Shaping a nanobody against a DUF6265 protein

A tryptophan near the end of the target's chain marks a site where hydrophobic side chains lie close to arginines, lysines and acids. The target is a DUF6265 domain-containing protein from Pseudomonadota, and the binder is a nanobody. All structures and outcomes here come from a predictive model, with no laboratory measurement behind them.

Target sequence: MIANIILLAGLGLAGPQEMPFGWLVGKWCTEPRGGRTTCETWEPMGSDQVMRGVTVTTSAKGARREPMRISGDAAGFVFHAEPAGQAATDFRAAAHDAAGQGITFVNAAHDYPQRIRYWREGEMLMAEISLADGGKPMRWAYRRVSR

Starting nanobody: QVQLQESGGGLVQAGGSLRLSCAASERTNKIELMGWFRQGPGKEREFAAAINLKLDITYYADSVKGRFTISRDNDKNTVYLQMNSLKPDDTAVYYCAASLDPYPEQHIYEDVVDYWGQGTQVTVSS

A model of the two together, with the target as the first chain:
Amino acid sequence: MIANIILLAGLGLAGPQEMPFGWLVGKWCTEPRGGRTTCETWEPMGSDQVMRGVTVTTSAKGARREPMRISGDAAGFVFHAEPAGQAATDFRAAAHDAAGQGITFVNAAHDYPQRIRYWREGEMLMAEISLADGGKPMRWAYRRVSR
Amino acid sequence: QVQLQESGGGLVQAGGSLRLSCAASERTNKIELMGWFRQGPGKEREFAAAINLKLDITYYADSVKGRFTISRDNDKNTVYLQMNSLKPDDTAVYYCAASLDPYPEQHIYEDVVDYWGQGTQVTVSS
């Protein structure tokens, strides 16, 4: 089996910031809004070539967890979304779409979103979903929290 | 306080159509998401369809895609659910739902709902 990851992400480097998606690793939270806080936590890419994350939305009604994953394959990277009570949906990125501190995943056959983007702006982690052409964007701005 | 008024439920034969309406009170200009959940006999309430009123982004459960269409009027106070090609499994109480919480979600869960309607019965006979 040919390895399913793109080695351009610096697999020989030490530390989370020097590994594939090192810039995404950590716990990231929004400011509270409408009684809700959303946090994304991303683990470093594992030896199985899977980067595991979770979104936790906390409110007065409790907490909801939504697991998610980024995996590598021969064609690039896949974002795996598995929302509760709905079918799993995969969004793909080519190797060249993982440039610098950003990545864009696409599934043009999905109704919405068709595009998922993550990137850094200074100390912020930005996330955006949209149509494939960038239309109808929704954007999050996350700050890193301790550990 | 937001009040939601559903209308348009009823009895219909399989293969038929119904159109549900939900009007929100004028006191609630801050509603950013409206939609429909449904509860069939002996089942948990489940998501059916929703619309983001700012961007006109629509969301559908897999079980209704291609058969149901959510829309809204120009003043954004009323949403409609056009239900075509109805099946006996669509039999349920349909609840209008609204959210003031504008935090965007990729998927619609019950925990984002701030206001519920009283529900309207839809019955699809074989």
């Amino acid at each position: 089996m040919i390895a399913n990851i793109i080695l351009l992400a610096g697999l020989g480097l030490a530390g989370p910031q020097e590994m594939p998606f090192g810039w995404l690793v950590g716990k990231w939270c929004t400011e509270p809004r409408g009684g809700r806080t959303t946090c994304e936590t991303w683990e470093p890419m594992g030896s199985d070539q899977v980067m595991r994350g979770v979104t936790v939305t906390t409110s007065a009604k409790g907490a909801r967890r939504e697991p998610m994953r980024i995996s590598g394959d021969a064609a690039g990277f896949v974002f795996h979304a598995e929302p509760a009570g709905q079918a799993a949906t995969d969004f793909r990125a080519a190797a060249h779409d993982a440039a610098g501190q950003g990545i864009t995943f696409v599934n043009a056959a999905h109704d919405y979103p068709q595009r998922i983007r993550y990137w850094r702006e200074g100390e912020m982690l930005m996330a955006e979903i949209s149509l494939a052409d960038g239309g109808k964007p929704m954007r999050w701005a996350y700050r890193r929290v301790s550990r | 306080q937001v009040q939601l008024q559903e209308s348009g439920g009823g009895l219909v034969q399989a293969g038929g159509s119904l159109r549900l309406s939900c009007a929100a009170s004028e006191r609630t200009n801050k509603i950013e998401l409206m939609g429909w959940f449904r509860q069939g006999p002996g089942k948990e309430r489940e998501f059916a369809a929703a619309i983001n009123l700012k961007l006109d982004i629509t969301y559908y459960a897999d079980s209704v895609k291609g058969r149901f269409t959510i829309s809204r009027d120009n003043d954004k106070n009323t949403v409609y659910l056009q239900m075509n090609s109805l099946k006996p499994d669509d039999t349920a109480v349909y609840y209008c739902a609204a959210s003031l919480d504008p935090y965007p979600e990729q998927h619609i869960y019950e925990d984002v709902v701030d206001y519920w309607g009283q529900g309207t019965q839809v019955t699809v006979s074989s």

Numbering runs sequentially along each chain, with no antibody scheme. At the outset, the binder's CDR2 loop rests on target Tyr112, Lys136 and Met138, while its CDR3 loop spans Arg36, Arg64, Glu66, Ile129 and Trp140. Each round mutates the current lead, initially this starting design.

The first round introduces V113I in CDR3, and the binder is predicted to bind about as before. Either residue hydrogen-bonds to target Lys61 through its backbone, so the extra methyl group probably has little to do. The mutation is not kept.

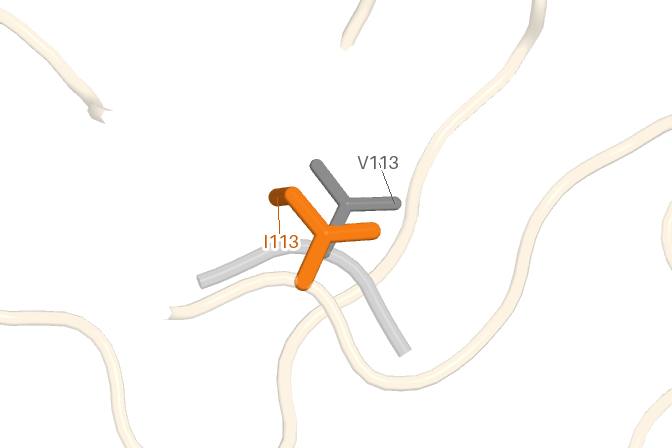
V113I, with no target residue near enough to draw; close-ups show old side chains in gray, new ones in orange and target residues in blue. Each close-up shows one of several predicted models, with close polar atoms joined by dashes; the text follows the consensus of the predictions, so the two can differ.

With D101R/P104I/D114Q, all in CDR3, predicted engagement fades sharply. Binder Asp101 had formed a salt bridge with target Arg36, Pro104 had lain against Met138 and Trp140, and Asp114 had grazed Arg36. The model cannot place the variant reliably. Removing two acids and adding an arginine near Arg36 may cause repulsion, but no single mutation can be blamed.

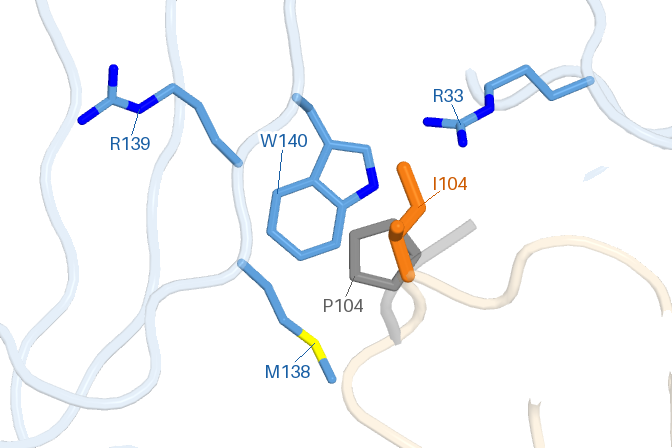
P104I with target Arg33, Met138, Arg139 and Trp140.

If D101L is applied, binding is expected to stay flat. Leucine gives up the salt bridge to target Arg36 and lies against Arg33 and Arg36. Arginine's hydrocarbon stem offers a nonpolar surface, which may compensate. The lead keeps Asp101.

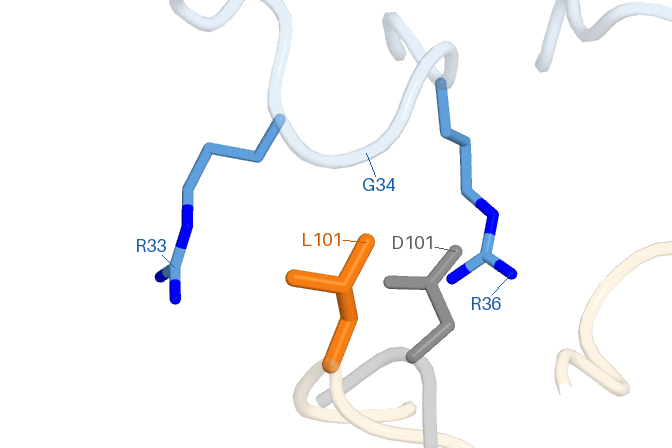
D101L with target Arg33, Gly34 and Arg36.

Judged against the current lead, the E105N variant has a firmer predicted hold. This CDR3 position trades a salt bridge with target Arg64 for a hydrogen bond to Glu66, and binder Asp101 loses its bridge too. A neutral amide plausibly suits this spot because an acid that attracts Arg64 must also tolerate nearby Glu66. E105N is carried forward.

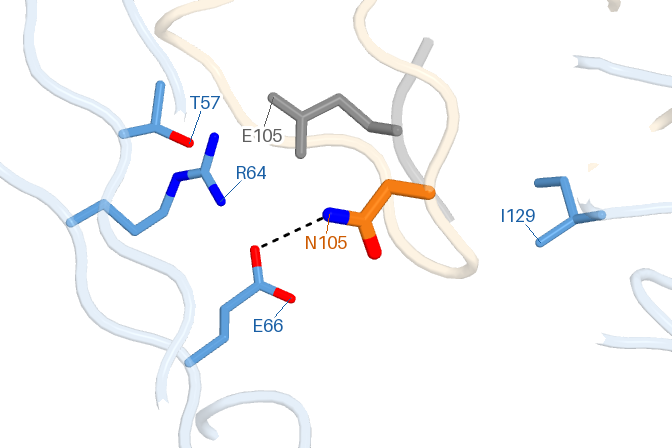
E105N with target Thr57, Arg64, Glu66 and Ile129.

Carrying V112E in CDR3, the binder is predicted to bind much as it did. Valine only brushed target Arg36, whereas glutamate lies against it and pairs with Arg64. The loss of a backbone hydrogen bond from binder Asp111 to Arg36 may offset this. The lead is unchanged.

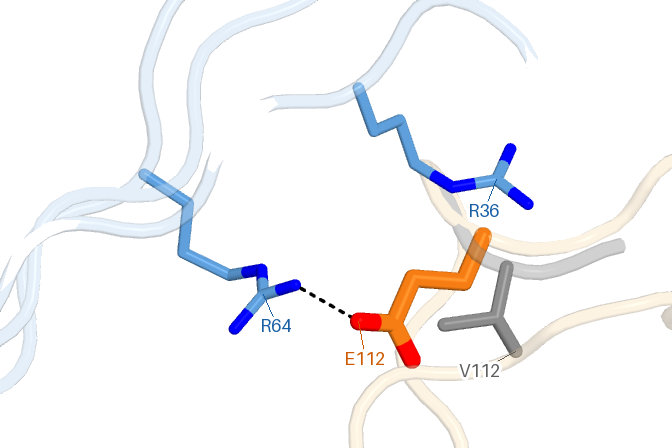
V112E with target Arg36 and Arg64.

The P104M variant's engagement likely weakens. Proline touched both target Met138 and Trp140, while methionine touches only Met138. A long side chain may be hard to accommodate here, however hydrophobic its neighbors, and the lead retains proline.

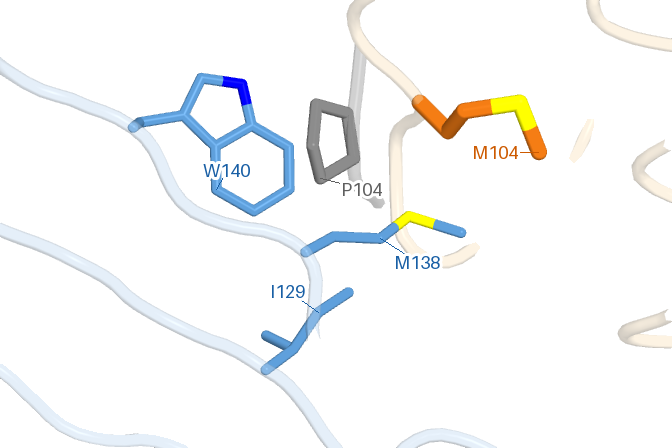
P104M with target Ile129, Met138 and Trp140.

If I57Y is made in CDR2, modelled binding goes down. Tyrosine keeps isoleucine's packing on target Tyr112 and Lys136, reaches Leu131 and hydrogen-bonds to the backbone of target Asp111. However, binder Asp56 loses its backbone bond to Lys136, and CDR3 contacts rearrange. The ring may disturb more than it adds, and it is dropped.

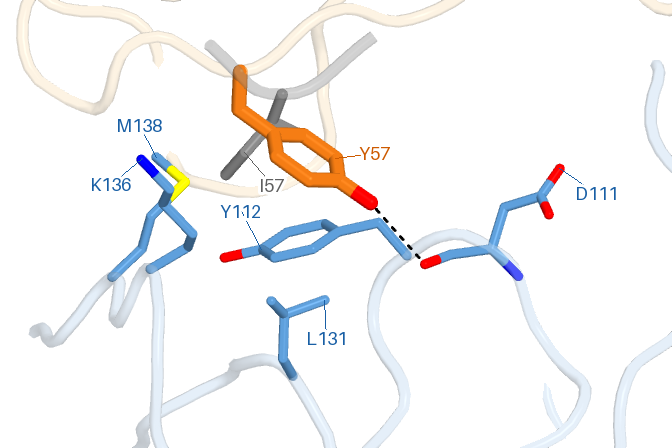
I57Y with target Asp111, Tyr112, Leu131, Lys136 and Met138.

Against the current lead, I57P gives a far looser predicted hold. Proline still meets target Tyr112 and Lys136 and adds Met138, but binder Leu55 loses its backbone bond to Lys136. Both replacements thus cost CDR2 a backbone bond, suggesting that isoleucine helps seat this loop. Ile57 stays.

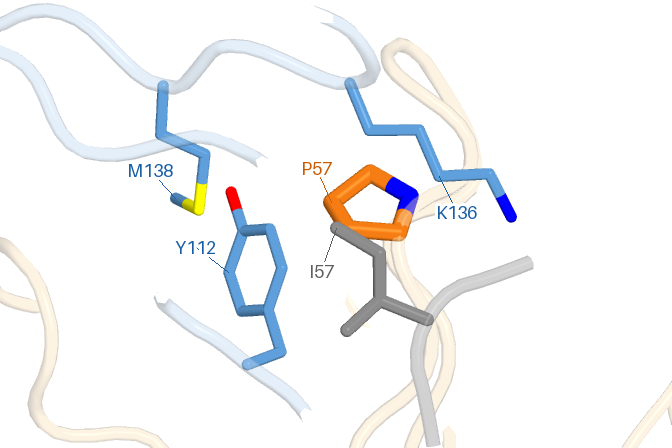
I57P with target Tyr112, Lys136 and Met138.

With Y103S/Q106Y/V112E in CDR3, the binder is predicted to bind more readily. Ser103 hydrogen-bonds to target Arg36, replacing a tyrosine that packed on Thr38 and Trp140 and bonded to Tyr142. Tyr106 keeps glutamine's contact with target Pro113 and adds Ile129, a sensible nonpolar setting for a ring. Glu112 forms salt bridges with Arg36 and Arg64. Since V112E alone made little difference, the gain probably needs at least one of its companions. All three enter the lead.

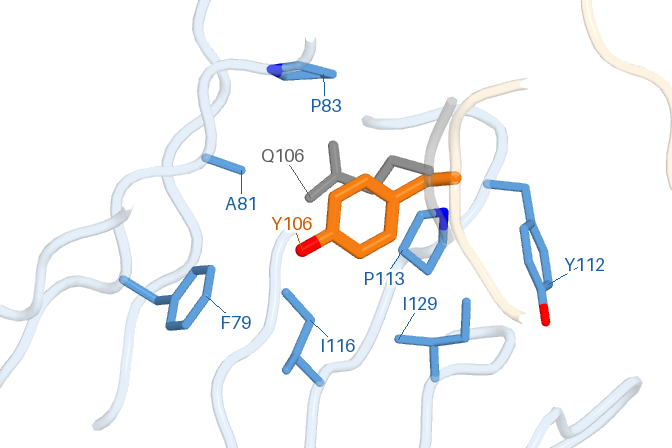
Q106Y with target residues including Pro83, Tyr112, Pro113 and Ile129.

For I57T/Y59V/Y109W, predicted engagement falls steeply. In CDR2, Thr57 keeps isoleucine's partners, and Val59 skims target Asp111 and Tyr112 where tyrosine skimmed Met138. In CDR3, Trp109 still lies on Arg64 and Glu66 and adds Ala84, but lacks tyrosine's hydrogen bond to Glu66. That hydroxyl may matter, though it is not tested alone. The set is discarded.

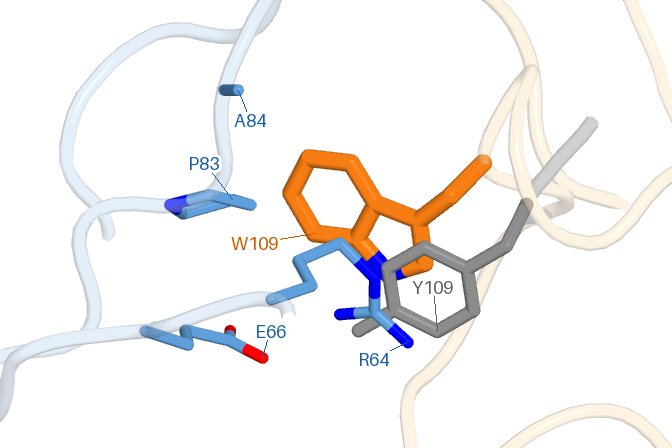
Y109W with target Arg64, Glu66, Pro83 and Ala84.

If L55Q is applied in CDR2, binding is expected to stay level. Leucine rested on target Met138, whereas glutamine meets Lys136 and Pro137 and bonds to the latter's backbone. Binder Ser103 and Glu112 lose polar links to Arg36, so gains and losses may cancel. Leu55 remains.

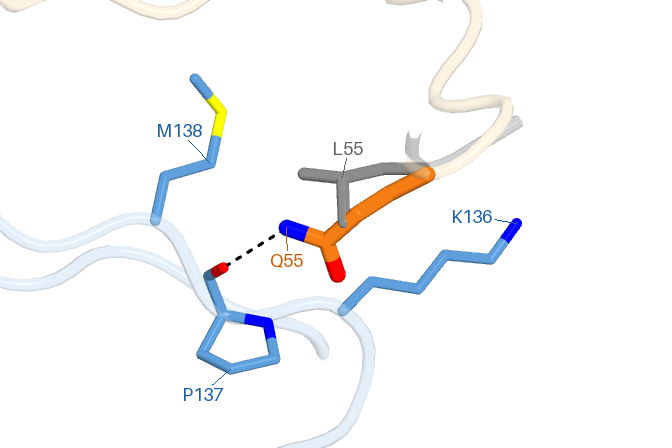
L55Q with target Lys136, Pro137 and Met138.

Relative to the current lead, Y59D/D101G/V113W has a much looser modelled hold. Neither Asp59 nor Trp113 finds a steady partner, where their predecessors lightly touched target Met138 and Lys61. Gly101 bonds to Arg33 through its backbone but loses aspartate's salt bridge to it. The binder shifts, and its Tyr106 leaves target Pro113. The causes cannot be separated, and none of these mutations is kept.

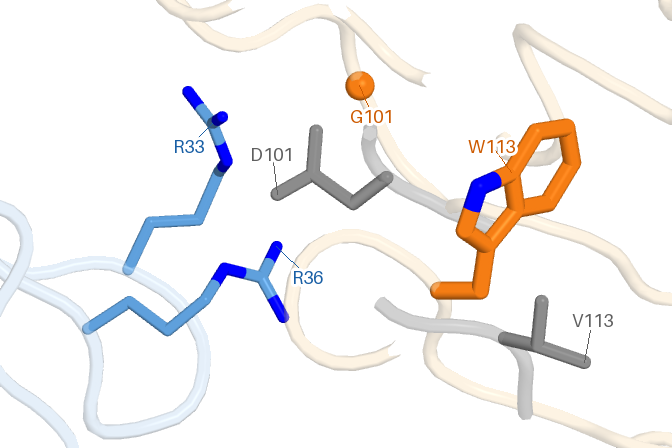
D101G and V113W with target Arg33 and Arg36.

Bearing P104G, the binder is predicted to bind more readily. Proline had packed on target Trp140, while glycine only grazes Met138. Elsewhere, binder Ser103 switches from Arg36 to Arg64, and Tyr59 gains a hydrogen bond to the Ala84 backbone and packing on Gln86. A small, flexible residue may let the loop settle, which also fits the poorer showing of methionine. P104G joins the lead.

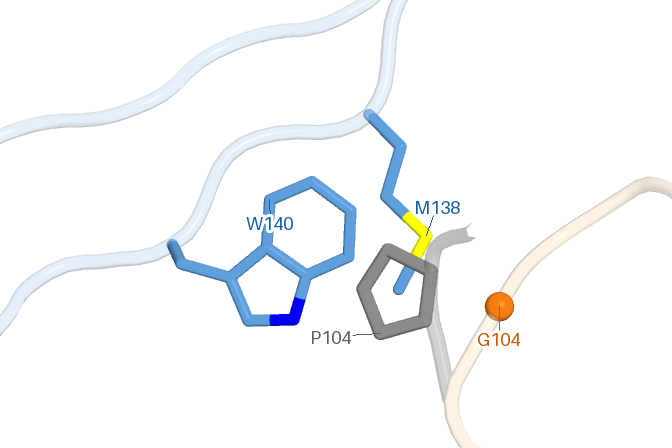
P104G with target Met138 and Trp140.

The L55P/S103A/N105R variant's engagement likely drops a long way. Pro55 packs on target Lys136 and Met138 without leucine's backbone bond to Lys136, and Ala103 lacks serine's bond to Arg64. Asn105, which now bonds to target Tyr112 and packs on it and Met138, gives way to an arginine reaching Glu40, Trp140 and Tyr142. The binder shifts and loses contacts around Gly85 and Gln86, which the new salt bridge to Glu40 apparently cannot repay. The lead stands.

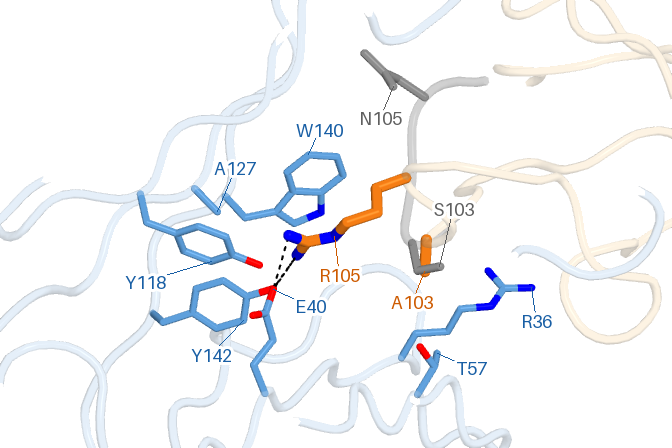
N105R and S103A, with the old binder laid onto the new pose, near target Arg36, Glu40, Trp140 and Tyr142.

If L55Y/Y106I/D111T is applied, predicted binding goes down markedly. Tyr55 rests on target Met138 but loses the backbone bond to Lys136. Ile106 keeps Tyr112 and gains Met138, yet misses Pro113 and Ile129. Thr111 cannot reproduce aspartate's salt bridge with Arg64. Any of these losses could contribute, and the set is rejected.

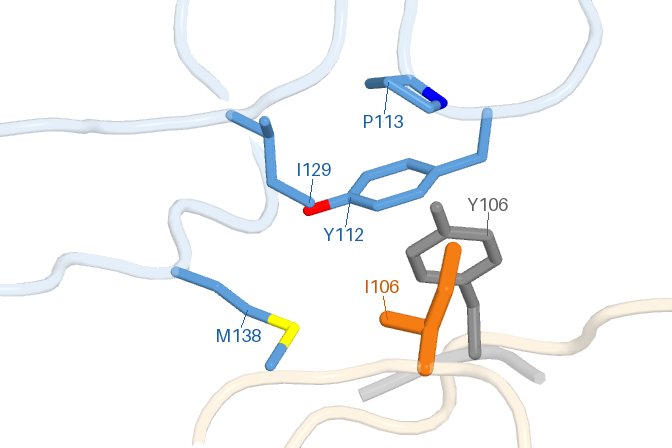
Y106I with target Tyr112, Pro113, Ile129 and Met138.

Compared with the current lead, N105T has a looser predicted hold. Threonine only brushes target Met138 and Trp140, giving up asparagine's hydrogen bond and packing with Tyr112. Being neutral and polar seems insufficient without the amide's reach, so Asn105 is retained.

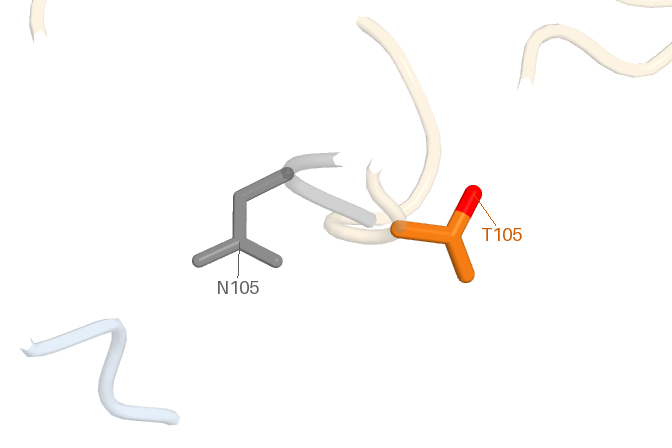
N105T, with the old binder laid onto the new pose and no target residue near enough to draw.

With N105D, the binder is predicted to bind far less readily. Aspartate has nearly asparagine's shape, but loses the contacts with target Tyr112 and Met138 and brings a negative charge close to Glu66. Binder Glu112 also loses its bridge to Arg36. Repulsion is the likely reason, consistent with the earlier benefit of replacing glutamate here. Asparagine stays.

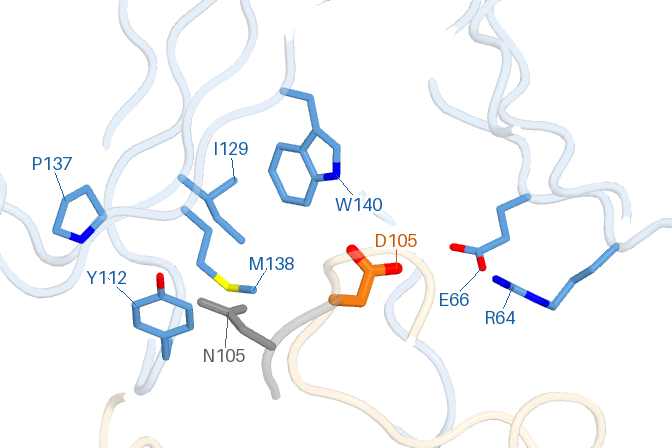
N105D with target residues including Arg64, Glu66, Tyr112 and Met138.

The best design overall carries Y103S/P104G/E105N/Q106Y/V112E. It is predicted to bind far better than the starting nanobody, with a confidently modelled interface.

Final nanobody: QVQLQESGGGLVQAGGSLRLSCAASERTNKIELMGWFRQGPGKEREFAAAINLKLDITYYADSVKGRFTISRDNDKNTVYLQMNSLKPDDTAVYYCAASLDPSGNYHIYEDEVDYWGQGTQVTVSS

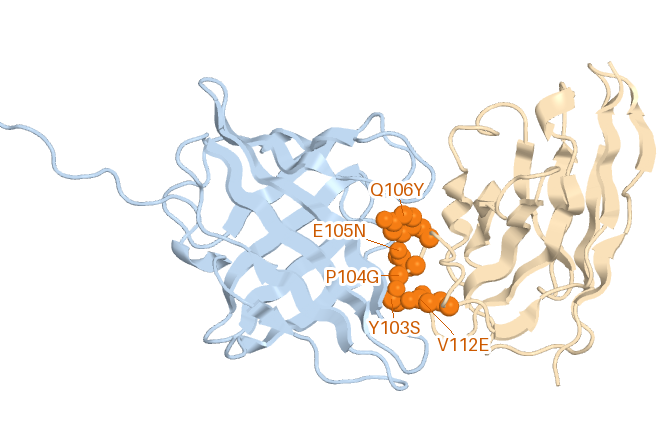
The final complex, with the target in pale blue, the binder in pale orange and the side chains that differ from the start as orange spheres.

The predictions favor a CDR3 matched to the target's local charges. The clearest preferences are asparagine at binder position 105, bonding to target Tyr112, and glycine at 104. With support only from combined mutations, they also favor serine at 103 near Arg64, tyrosine at 106 on Pro113 and Ile129, tyrosine at 109 bonding to Glu66, and acids at 111 and 112 facing Arg64 and Arg36.

Outside CDR3, the preferred model has binder Ile57 on target Tyr112 and Lys136, and Tyr59, Tyr60 and Asp62 along the loop from Ala84 to Ala87. Binder positions 55, 101 and 113 each tolerate the one substitution tried alone. The predictions disfavor an acid or threonine at 105, methionine at 104, and tyrosine or proline at 57, even where the replacement adds contacts.